Student: What stands out on this target is an arginine on a helix, a positive charge with a tyrosine close by. The target is the NifU C-terminal domain-containing protein of the bacterial NIF system for iron-sulfur cluster assembly, and the binder is a nanobody. Here are the two sequences.
Target: MKPVMSEKAQLVAEDVAPEDREIADQIKDLLETRVRPAVAGDGGDIIFRGFRDGVVTLKMQGSCAGCPSSTATLKHGIENLLKHYIPEVQSVTQAA
Starting nanobody: QVQLQESGGGLVQAGGSLRLSCAASGTIISGYILGWYRQAPGKEREFVATITVKGFTRYADSVKGRFTISRDNAKNTVYLQMNSLKPEDTAVYYCAVETHSGSDPDRRDYYWGQGTQVTVSS

Folding the sequences together gives this model.
């Protein structure tokens, strides 16, 4: 059953197991520090949506969201960044 | 213009302790990942420790449990507490501010300090 919040509030609850909260906080730290400044110059943004089974889920917004090749390049850059600092990260995927 | 000034190096006996400091000017470091690296004569510069904006730390295996990186954003300063020092810790120690590159989050660029010598005698 989907939460009512996901349809009305524009905010979606993060999909993170309680035991992974510290890893998720590290991921969000890196996204805020390294990724958001890198994409802001092009009018883009990213939102953390979850971390489960080694997979980080992000929502890409603005100029980042509309171009598949630019989105794929950014996704791989974020993936490499996160894997460098956080061994538990296996891959990054885009939320719908 | 960013400037990084290390201090606290010197000569110490094995088993001893030193605390390195790195004061930054020309930028506010609170928004950056900070690190310490070291270089022994004839060797390449090697990673020692990093600390993220929210304070998550990572260490080289050779120093884990003996060294502690910390940051004081109010003083615009990063520290390295070095305990249980060994002769193999002898090196010039550099602080670093990791910057972002424009649109490439995978690229790591650095501003470097001038370095401070740490010499550990047996």
């Amino acid at each position: 059953m989907k939460p009512v919040m996901s349809e009305k509030a524009q905010l979606v609850a993060e999909d993170v197991a309680p035991e992974d909260r510290e890893i998720a906080d590290q991921i969000k730290d890196l996204l805020e520090t390294r990724v958001r400044p890198a994409v802001a110059g092009d009018g883009g943004d990213i939102i953390f949506r979850g971390f489960r089974d080694g997979v980080v889920t992000l929502k890409m917004q603005g100029s980042c969201a509309g171009c598949p090749s630019s989105t794929a390049t950014l996704k791989h850059g974020i993936e490499n960044l996160l894997k460098h600092y956080i061994p538990e990260v296996q891959s990054v995927t885009q939320a719908a | 213009q960013v400037q990084l000034q290390e201090s606290g190096g010197g000569l110490v006996q094995a088993g001893g302790s030193l605390r390195l400091s790195c004061a930054a000017s020309g930028t506010i470091i609170s928004g950056y990942i900070l690190g310490w690296y070291r270089q022994a004569p004839g060797k390449e510069r090697e990673f020692v420790a990093t600390i993220t904006v929210k304070g998550f730390t990572r260490y080289a295996d050779s120093v884990k449990g003996r060294f502690t990186i910390s940051r004081d954003n109010a003083k615009n300063t990063v520290y390295l507490q070095m305990n249980s020092l060994k002769p193999e810790d002898t090196a010039v120690y550099y602080c670093a501010v990791e910057t972002h590159s424009g649109s490439d989050p995978d690229r790591r660029d650095y501003y470097w300090g001038q370095g401070t010598q740490v010499t550990v005698s047996s």
Counting straight along each chain, that arginine is target R34 and the tyrosine is Y85. How does the nanobody meet them?

Tutor: Through CDR3, mostly: binder E98 forms a salt bridge with R34 and an H-bond to Y85. CDR2 covers D25, Q26 and D29 on another helix. Keep in mind that the structures and the rankings alike come from computation, and no experiment stands behind them.

Student: The first step joins I33R+S101L+D106Y. In the parent, I33 in CDR1 rests against target R34 and Y85, S101 in CDR3 has no steady contact, and D106 in CDR3 sits against G77 and N80. What happens?

Tutor: The variant ranks lower, so the parent stays. The model doesn't settle on a placement for the new side chains, so there are no contacts to compare. One plausible problem is I33R, which brings a second positive charge towards R34, but the three mutations can't be separated.

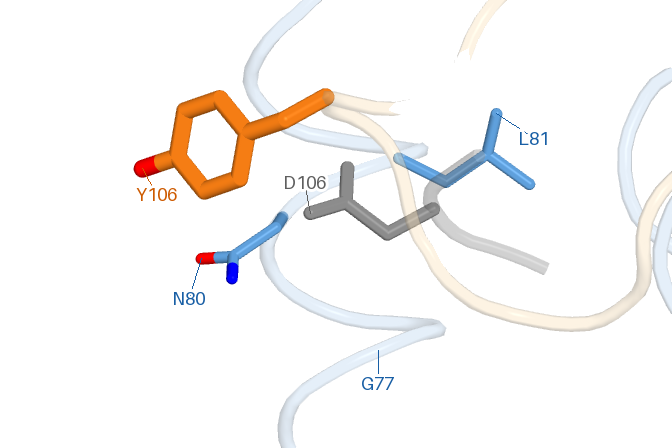
Close-up of D106Y, the variant laid onto the earlier design's pose, with the old side chain gray, the new one orange and target residues G77, N80 and L81 blue. Here and below, any dashes link polar atoms that lie close in one sampled model; the description keeps to bonds found in a majority of the models.

Student: Next is E98D+R108Y, both in CDR3. E98 holds R34 and Y85 as you described, and R108 lies against H84.

Tutor: Predicted binding is stronger, and this design becomes the parent. D98 keeps both the salt bridge and the H-bond. Y108 reaches R34, L81, H84 and Y85, and its side chain H-bonds to the backbone of N80. The broad aromatic ring probably suits this patch better than arginine did, though the pair was tested together.

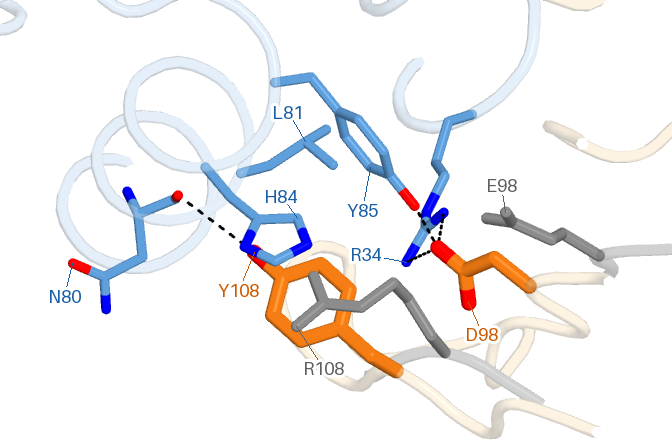
Close-up of R108Y and E98D, with target residues R34, N80, L81, H84 and Y85.

Student: Now K54G+H100I+D106T. K54 in CDR2 lies along D29 and H-bonds to it through its own backbone. H100 touches R34, and D106 contacts G77 and N80, with an H-bond to N80.

Tutor: This step is predicted to be beneficial, and it replaces the parent. G54 keeps only a faint contact with D29, I100 still rests on R34, and T106 now meets G77 and I78. An uncharged threonine is likely the easier neighbor for I78, but the gain belongs to the set.

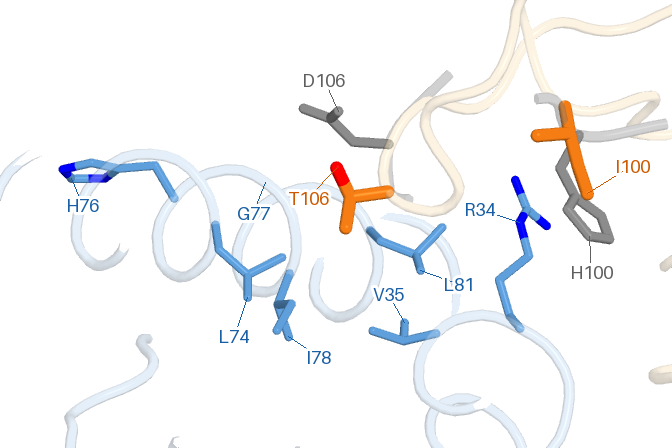
Close-up of D106T and H100I, with target residues R34, V35, L74, H76, G77, I78 and L81.

Student: V53A+R107T+Y110F comes next. V53 in CDR2 sits against T33. In CDR3, R107 H-bonds to R34 through its backbone, while Y110 H-bonds to H84 and Y85 and stacks up against H84.

Tutor: Predicted binding is weaker, and the parent is kept. A53 still meets T33, but T107 has no steady contact and F110 only grazes Y85. Phenylalanine has no hydroxyl, so the H-bonds of Y110 are gone, which may be part of the loss.

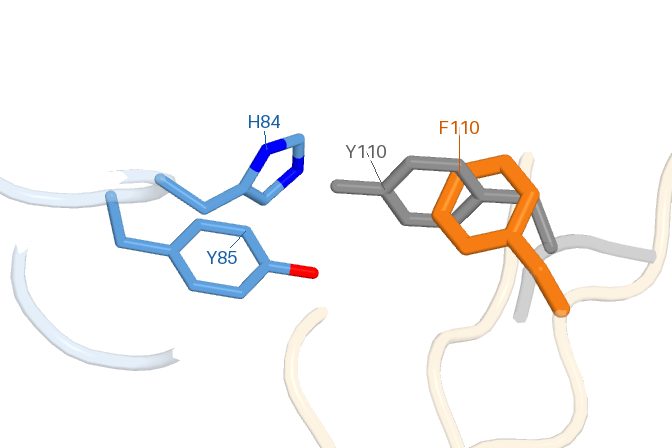
Close-up of Y110F, with target residues H84 and Y85.

Student: What about R58E+P105V+Y110S? R58 in CDR2 pairs with E88 in a salt bridge, H-bonds to Q26 and lies over I86 and P87. P105 in CDR3 touches A38 and H-bonds to R34 through its backbone. Y110 still holds H84 and Y85.

Tutor: The variant ranks far lower, so the parent is unchanged. No reliable placement comes out for the new residues. R58E would set a negative charge near E88, where like charges repel, and that is a reasonable suspect among the three.

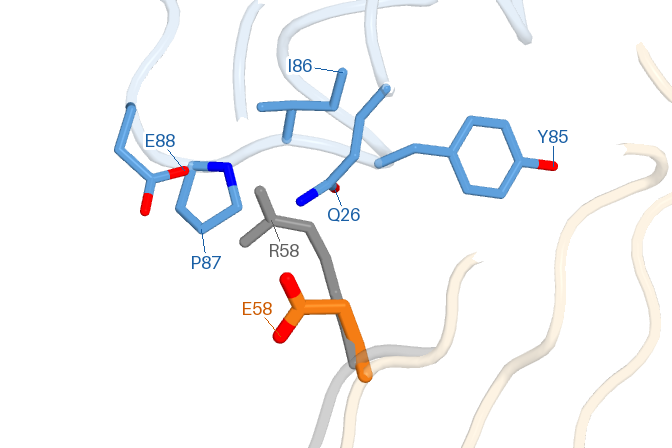
Close-up of R58E, with target residues Q26, Y85, I86, P87 and E88.

Student: Then I28T+Y32E, two CDR1 positions without steady target contacts.

Tutor: Predicted to be neutral, so the parent stays. Neither new residue reaches the target. Small shifts appear elsewhere: I33 regains R34, while P105 gains V35 and loses its backbone H-bond to R34. Residues this far from the target probably have little direct say.

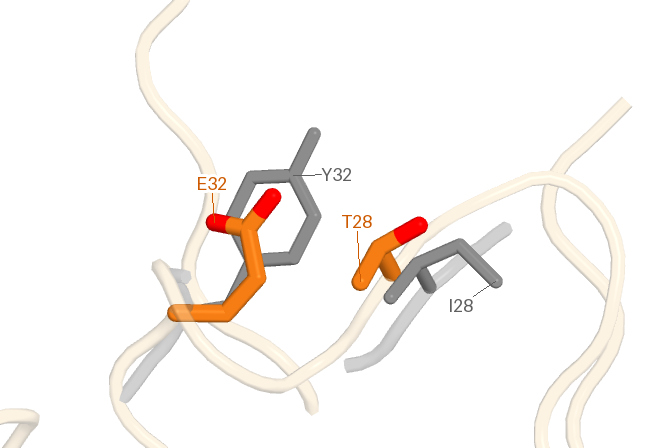
Close-up of I28T and Y32E, with no target residue close enough to be drawn.

Student: G54V+D98Y+I100V returns to the R34 region. G54 has its faint contact with D29, D98 holds R34 and Y85, and I100 rests on R34.

Tutor: This one is expected to hurt badly, and the parent survives. The new side chains have no dependable position. Tyrosine carries no negative charge, so D98Y can't keep the salt bridge with R34. That is a likely cause, though not an isolated one.

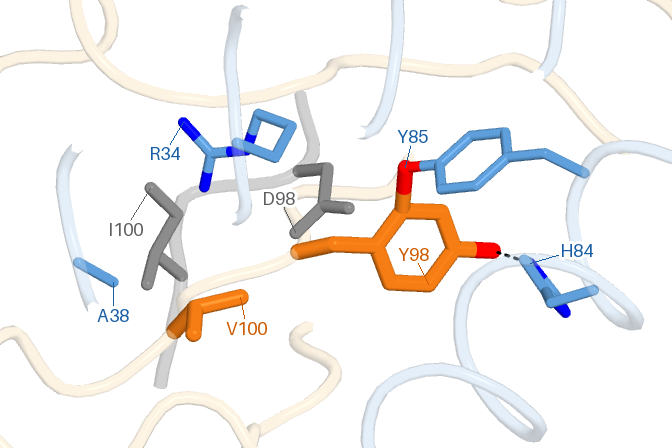
Close-up of D98Y and I100V, with target residues R34, A38, H84 and Y85.

Student: R58N+Y108F+Y110S changes R58, with its grip on Q26, I86, P87 and E88. It also changes Y108, which lies against L81 and H84, and Y110, which bonds to H84 and Y85.

Tutor: It falls far down the ranking, and the parent remains. Again the model gives no clear placement. Asparagine is neutral, so the salt bridge to E88 can't form, which may contribute.

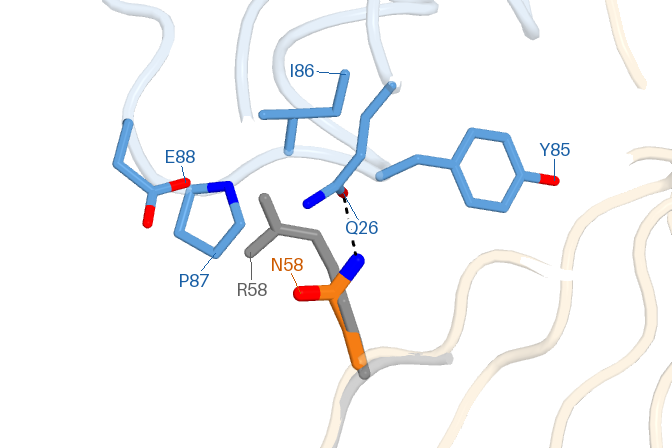
Close-up of R58N, with target residues Q26, Y85, I86, P87 and E88.

Student: And I33V+G54D+T106I? I33 now touches Y85, G54 is beside D29, and T106 contacts G77 and I78.

Tutor: Predicted binding is much weaker, so the parent holds its place. There is no trustworthy view of the new contacts. G54D would put one negative charge near another, D29, which is a possible reason, but any of the three could be at fault.

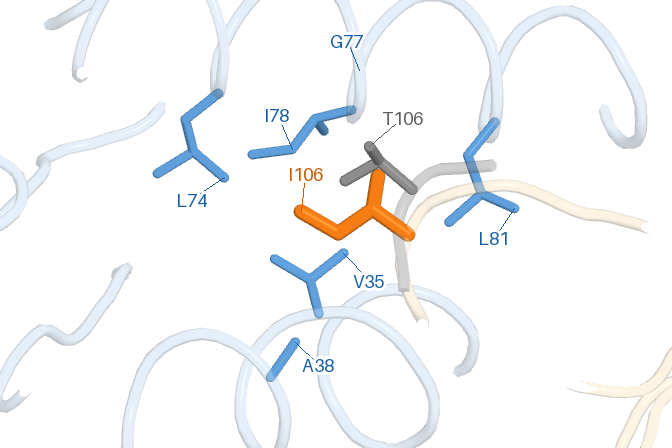
Close-up of T106I, with target residues V35, A38, L74, G77, I78 and L81.

Student: G54I+I100T+Y108F touches the same D29, R34 and L81–H84 areas. Does it matter?

Tutor: Hardly: it ranks about level with the parent, which is kept. I54 makes fuller contact with D29, T100 has only a slight hold on R34, and F108 covers L81, H84 and Y85. The ring at 108 seems to matter more than its hydroxyl, unless a gain and a loss are cancelling out.

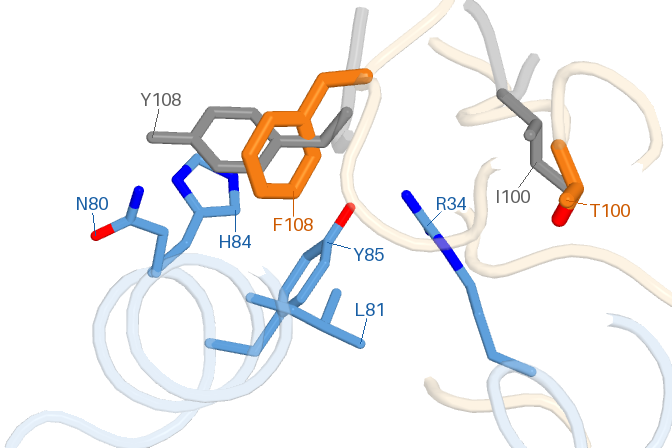
Close-up of Y108F and I100T, with target residues R34, N80, L81, H84 and Y85.

Student: Now T106E+R107I+Y110A. T106 meets G77 and I78, R107 offers its backbone H-bond to R34, and Y110 bonds to H84 and Y85.

Tutor: Strongly deleterious, by prediction, and the parent stays. E106 has only weak contact with G77 and N80, and neither I107 nor A110 holds the target steadily. Alanine has neither ring nor hydroxyl, so the loss of Y110 probably counts, alongside the other two changes.

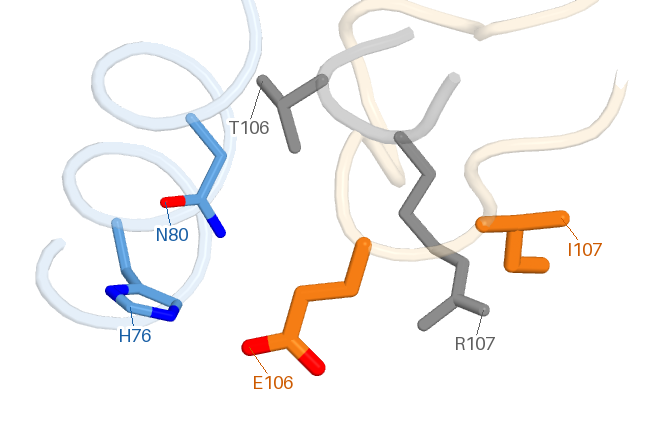
Close-up of T106E and R107I, the old binder laid onto the new pose, with target residues H76 and N80.

Student: I33L+G54Y+Y110V is next. I33 rests on Y85, G54 is next to D29, and Y110 has its bonds to H84 and Y85.

Tutor: It ranks far lower, and the parent is retained. The new positions can't be read with confidence. Valine at 110 can't make the side-chain H-bonds that tyrosine makes, a likely handicap. I33L is a mild change, and its own effect is unknown.

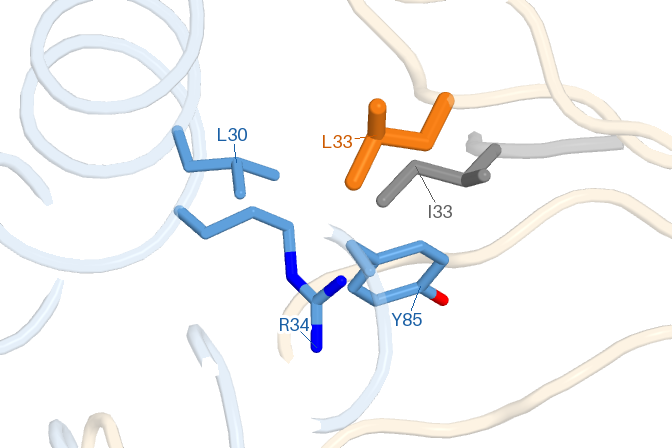
Close-up of I33L, with target residues L30, R34 and Y85.

Student: With V53R+D98E+T106N, V53 touches T33, D98 holds R34 and Y85, and T106 meets G77 and I78.

Tutor: Predicted binding is far weaker, so nothing carries forward. The model leaves the new side chains unplaced, and the contacts don't explain the drop. D98E keeps the negative charge, and glutamate made the same bonds in the starting design, so charge alone is no answer.

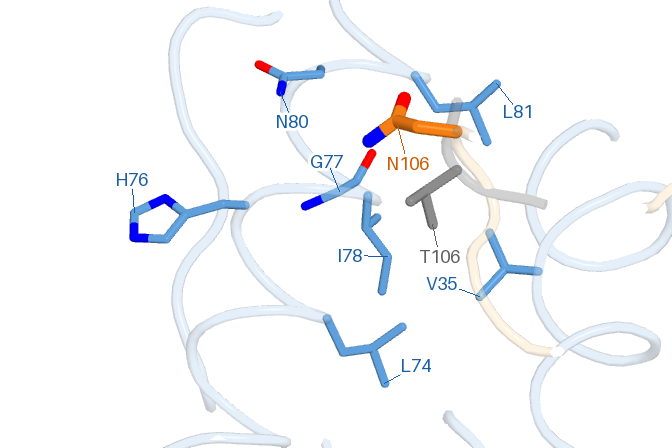
Close-up of T106N, with target residues V35, L74, H76, G77, I78, N80 and L81.

Student: G54L+F56L+R58T sits wholly in CDR2. G54 is near D29, F56 lies across D25, Q26 and D29, and R58 holds Q26, I86, P87 and E88.

Tutor: This is expected to hurt a great deal, and the parent stands. No firm placement emerges. F56L removes an aromatic ring and R58T a positive charge, so either could plausibly weaken the CDR2 contacts.

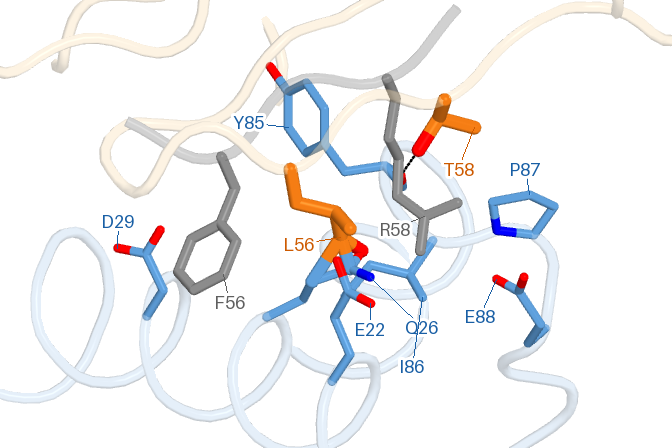
Close-up of R58T and F56L, with target residues E22, Q26, D29, Y85, I86, P87 and E88.

Student: V53R+P105I+T106N repeats two earlier mutations. V53 touches T33, P105 reaches R34 and A38, and T106 meets G77 and I78.

Tutor: Again far lower in the ranking, with the parent kept. The new contacts can't be resolved. V53R and T106N have now shared two poor results, which raises suspicion about them without settling which one matters.

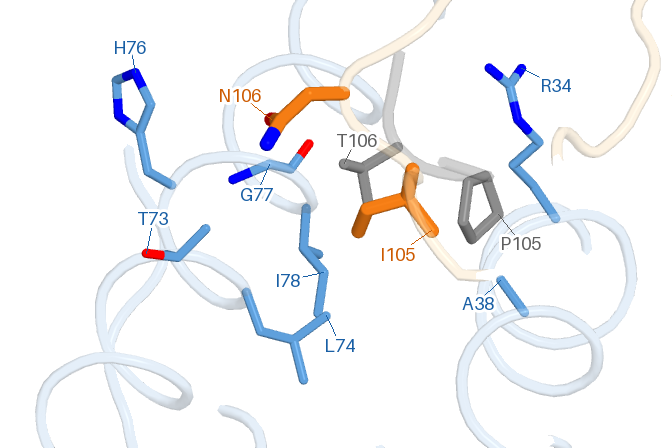
Close-up of P105I and T106N, with target residues R34, A38, T73, L74, H76, G77 and I78.

Student: I28T+T52M+S101T: only T52, in CDR2, touches the target, through an H-bond to D29.

Tutor: This step is expected to help, and it gives a new parent. M52 gives up that H-bond but lies against Q26, D29 and L30. T28 and T101 still have no steady contact, so the larger, greasier methionine is the likeliest source of the gain.

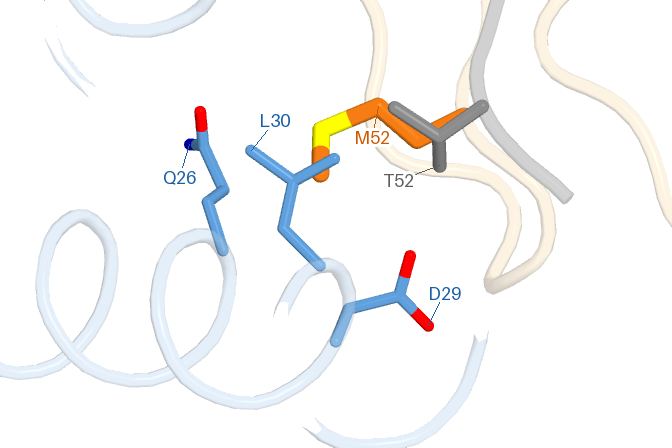
Close-up of T52M, with target residues Q26, D29 and L30.

Student: From there, T106L+Y110W. T106 meets G77 and I78, and Y110 bonds to H84 and Y85.

Tutor: Predicted binding is weaker, so the parent remains. L106 contacts V35 and G77, while W110 rests on Y85 without the H-bonds. An aromatic ring alone doesn't seem to replace tyrosine at 110, although T106L may share the blame.

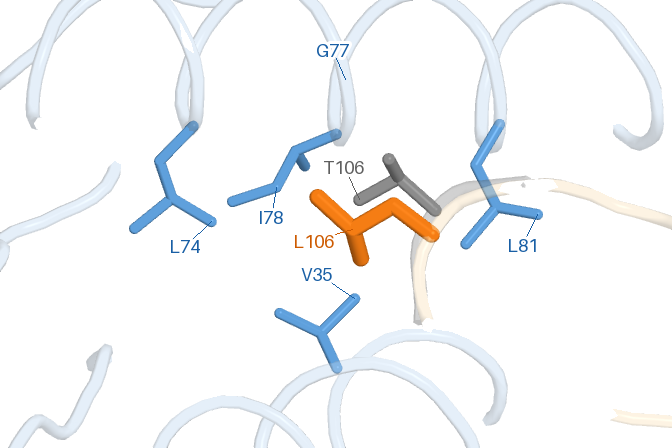
Close-up of T106L, with target residues V35, L74, G77, I78 and L81.

Student: And M52T+Y108R? M52 covers Q26, D29 and L30, and Y108 lies on L81 and H84.

Tutor: It ranks lower, and the parent stays. T52 returns to its H-bond with D29, and R108 touches L81 and H84, with an H-bond to H84. Elsewhere, R107 loses its backbone H-bond to R34 and Y110 its packing against H84. Undoing two favored residues probably costs greasy and aromatic contact.

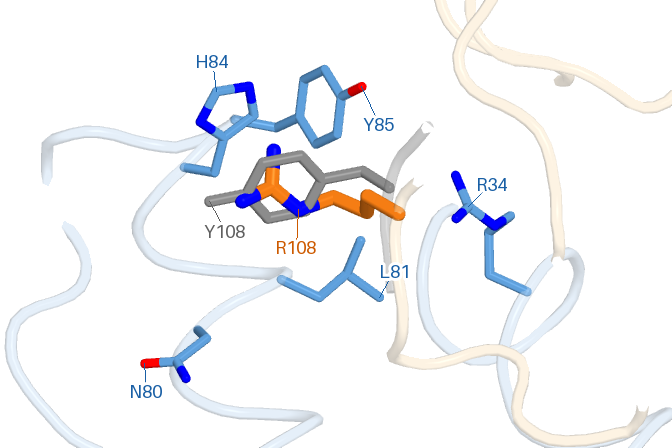
Close-up of Y108R, with target residues R34, N80, L81, H84 and Y85.

Student: So which design finishes on top?

Tutor: The one carrying T52M. It ranks far above the start, and its predicted interface is modelled with moderate confidence.
Final nanobody: QVQLQESGGGLVQAGGSLRLSCAASGTTISGYILGWYRQAPGKEREFVATIMVGGFTRYADSVKGRFTISRDNAKNTVYLQMNSLKPEDTAVYYCAVDTITGSDPTRYDYYWGQGTQVTVSS

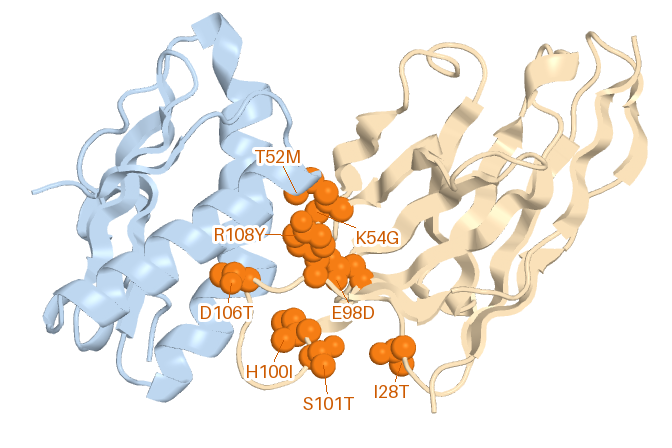
The whole final complex, target pale blue and binder pale orange, with side chains that differ from the start as orange spheres.

Student: What does this target want from a binder, then?

Tutor: The predictions favor a negative residue at 98 for R34 and Y85, with aspartate in the best design, and a positive arginine at 58 for E88. Every replacement of R58 ranked far lower, always in company. They favor tyrosine at 110, where both ring and hydroxyl seem useful, and an aromatic at 108 over L81 and H84. In CDR2, methionine at 52 suits Q26, D29 and L30, and F56 is best left alone.

At 106, threonine fits beside G77 and I78. Larger, charged or amide side chains all came with losses there, though never tested alone. Keep I33, V53 and P105 too, since every change to them sat in a losing set. Position 54 is less clear: glycine came with a gain and isoleucine was tolerated, but other replacements appeared in poor sets. Above all, avoid adding positive charge near R34 or negative charge near D29 and E88.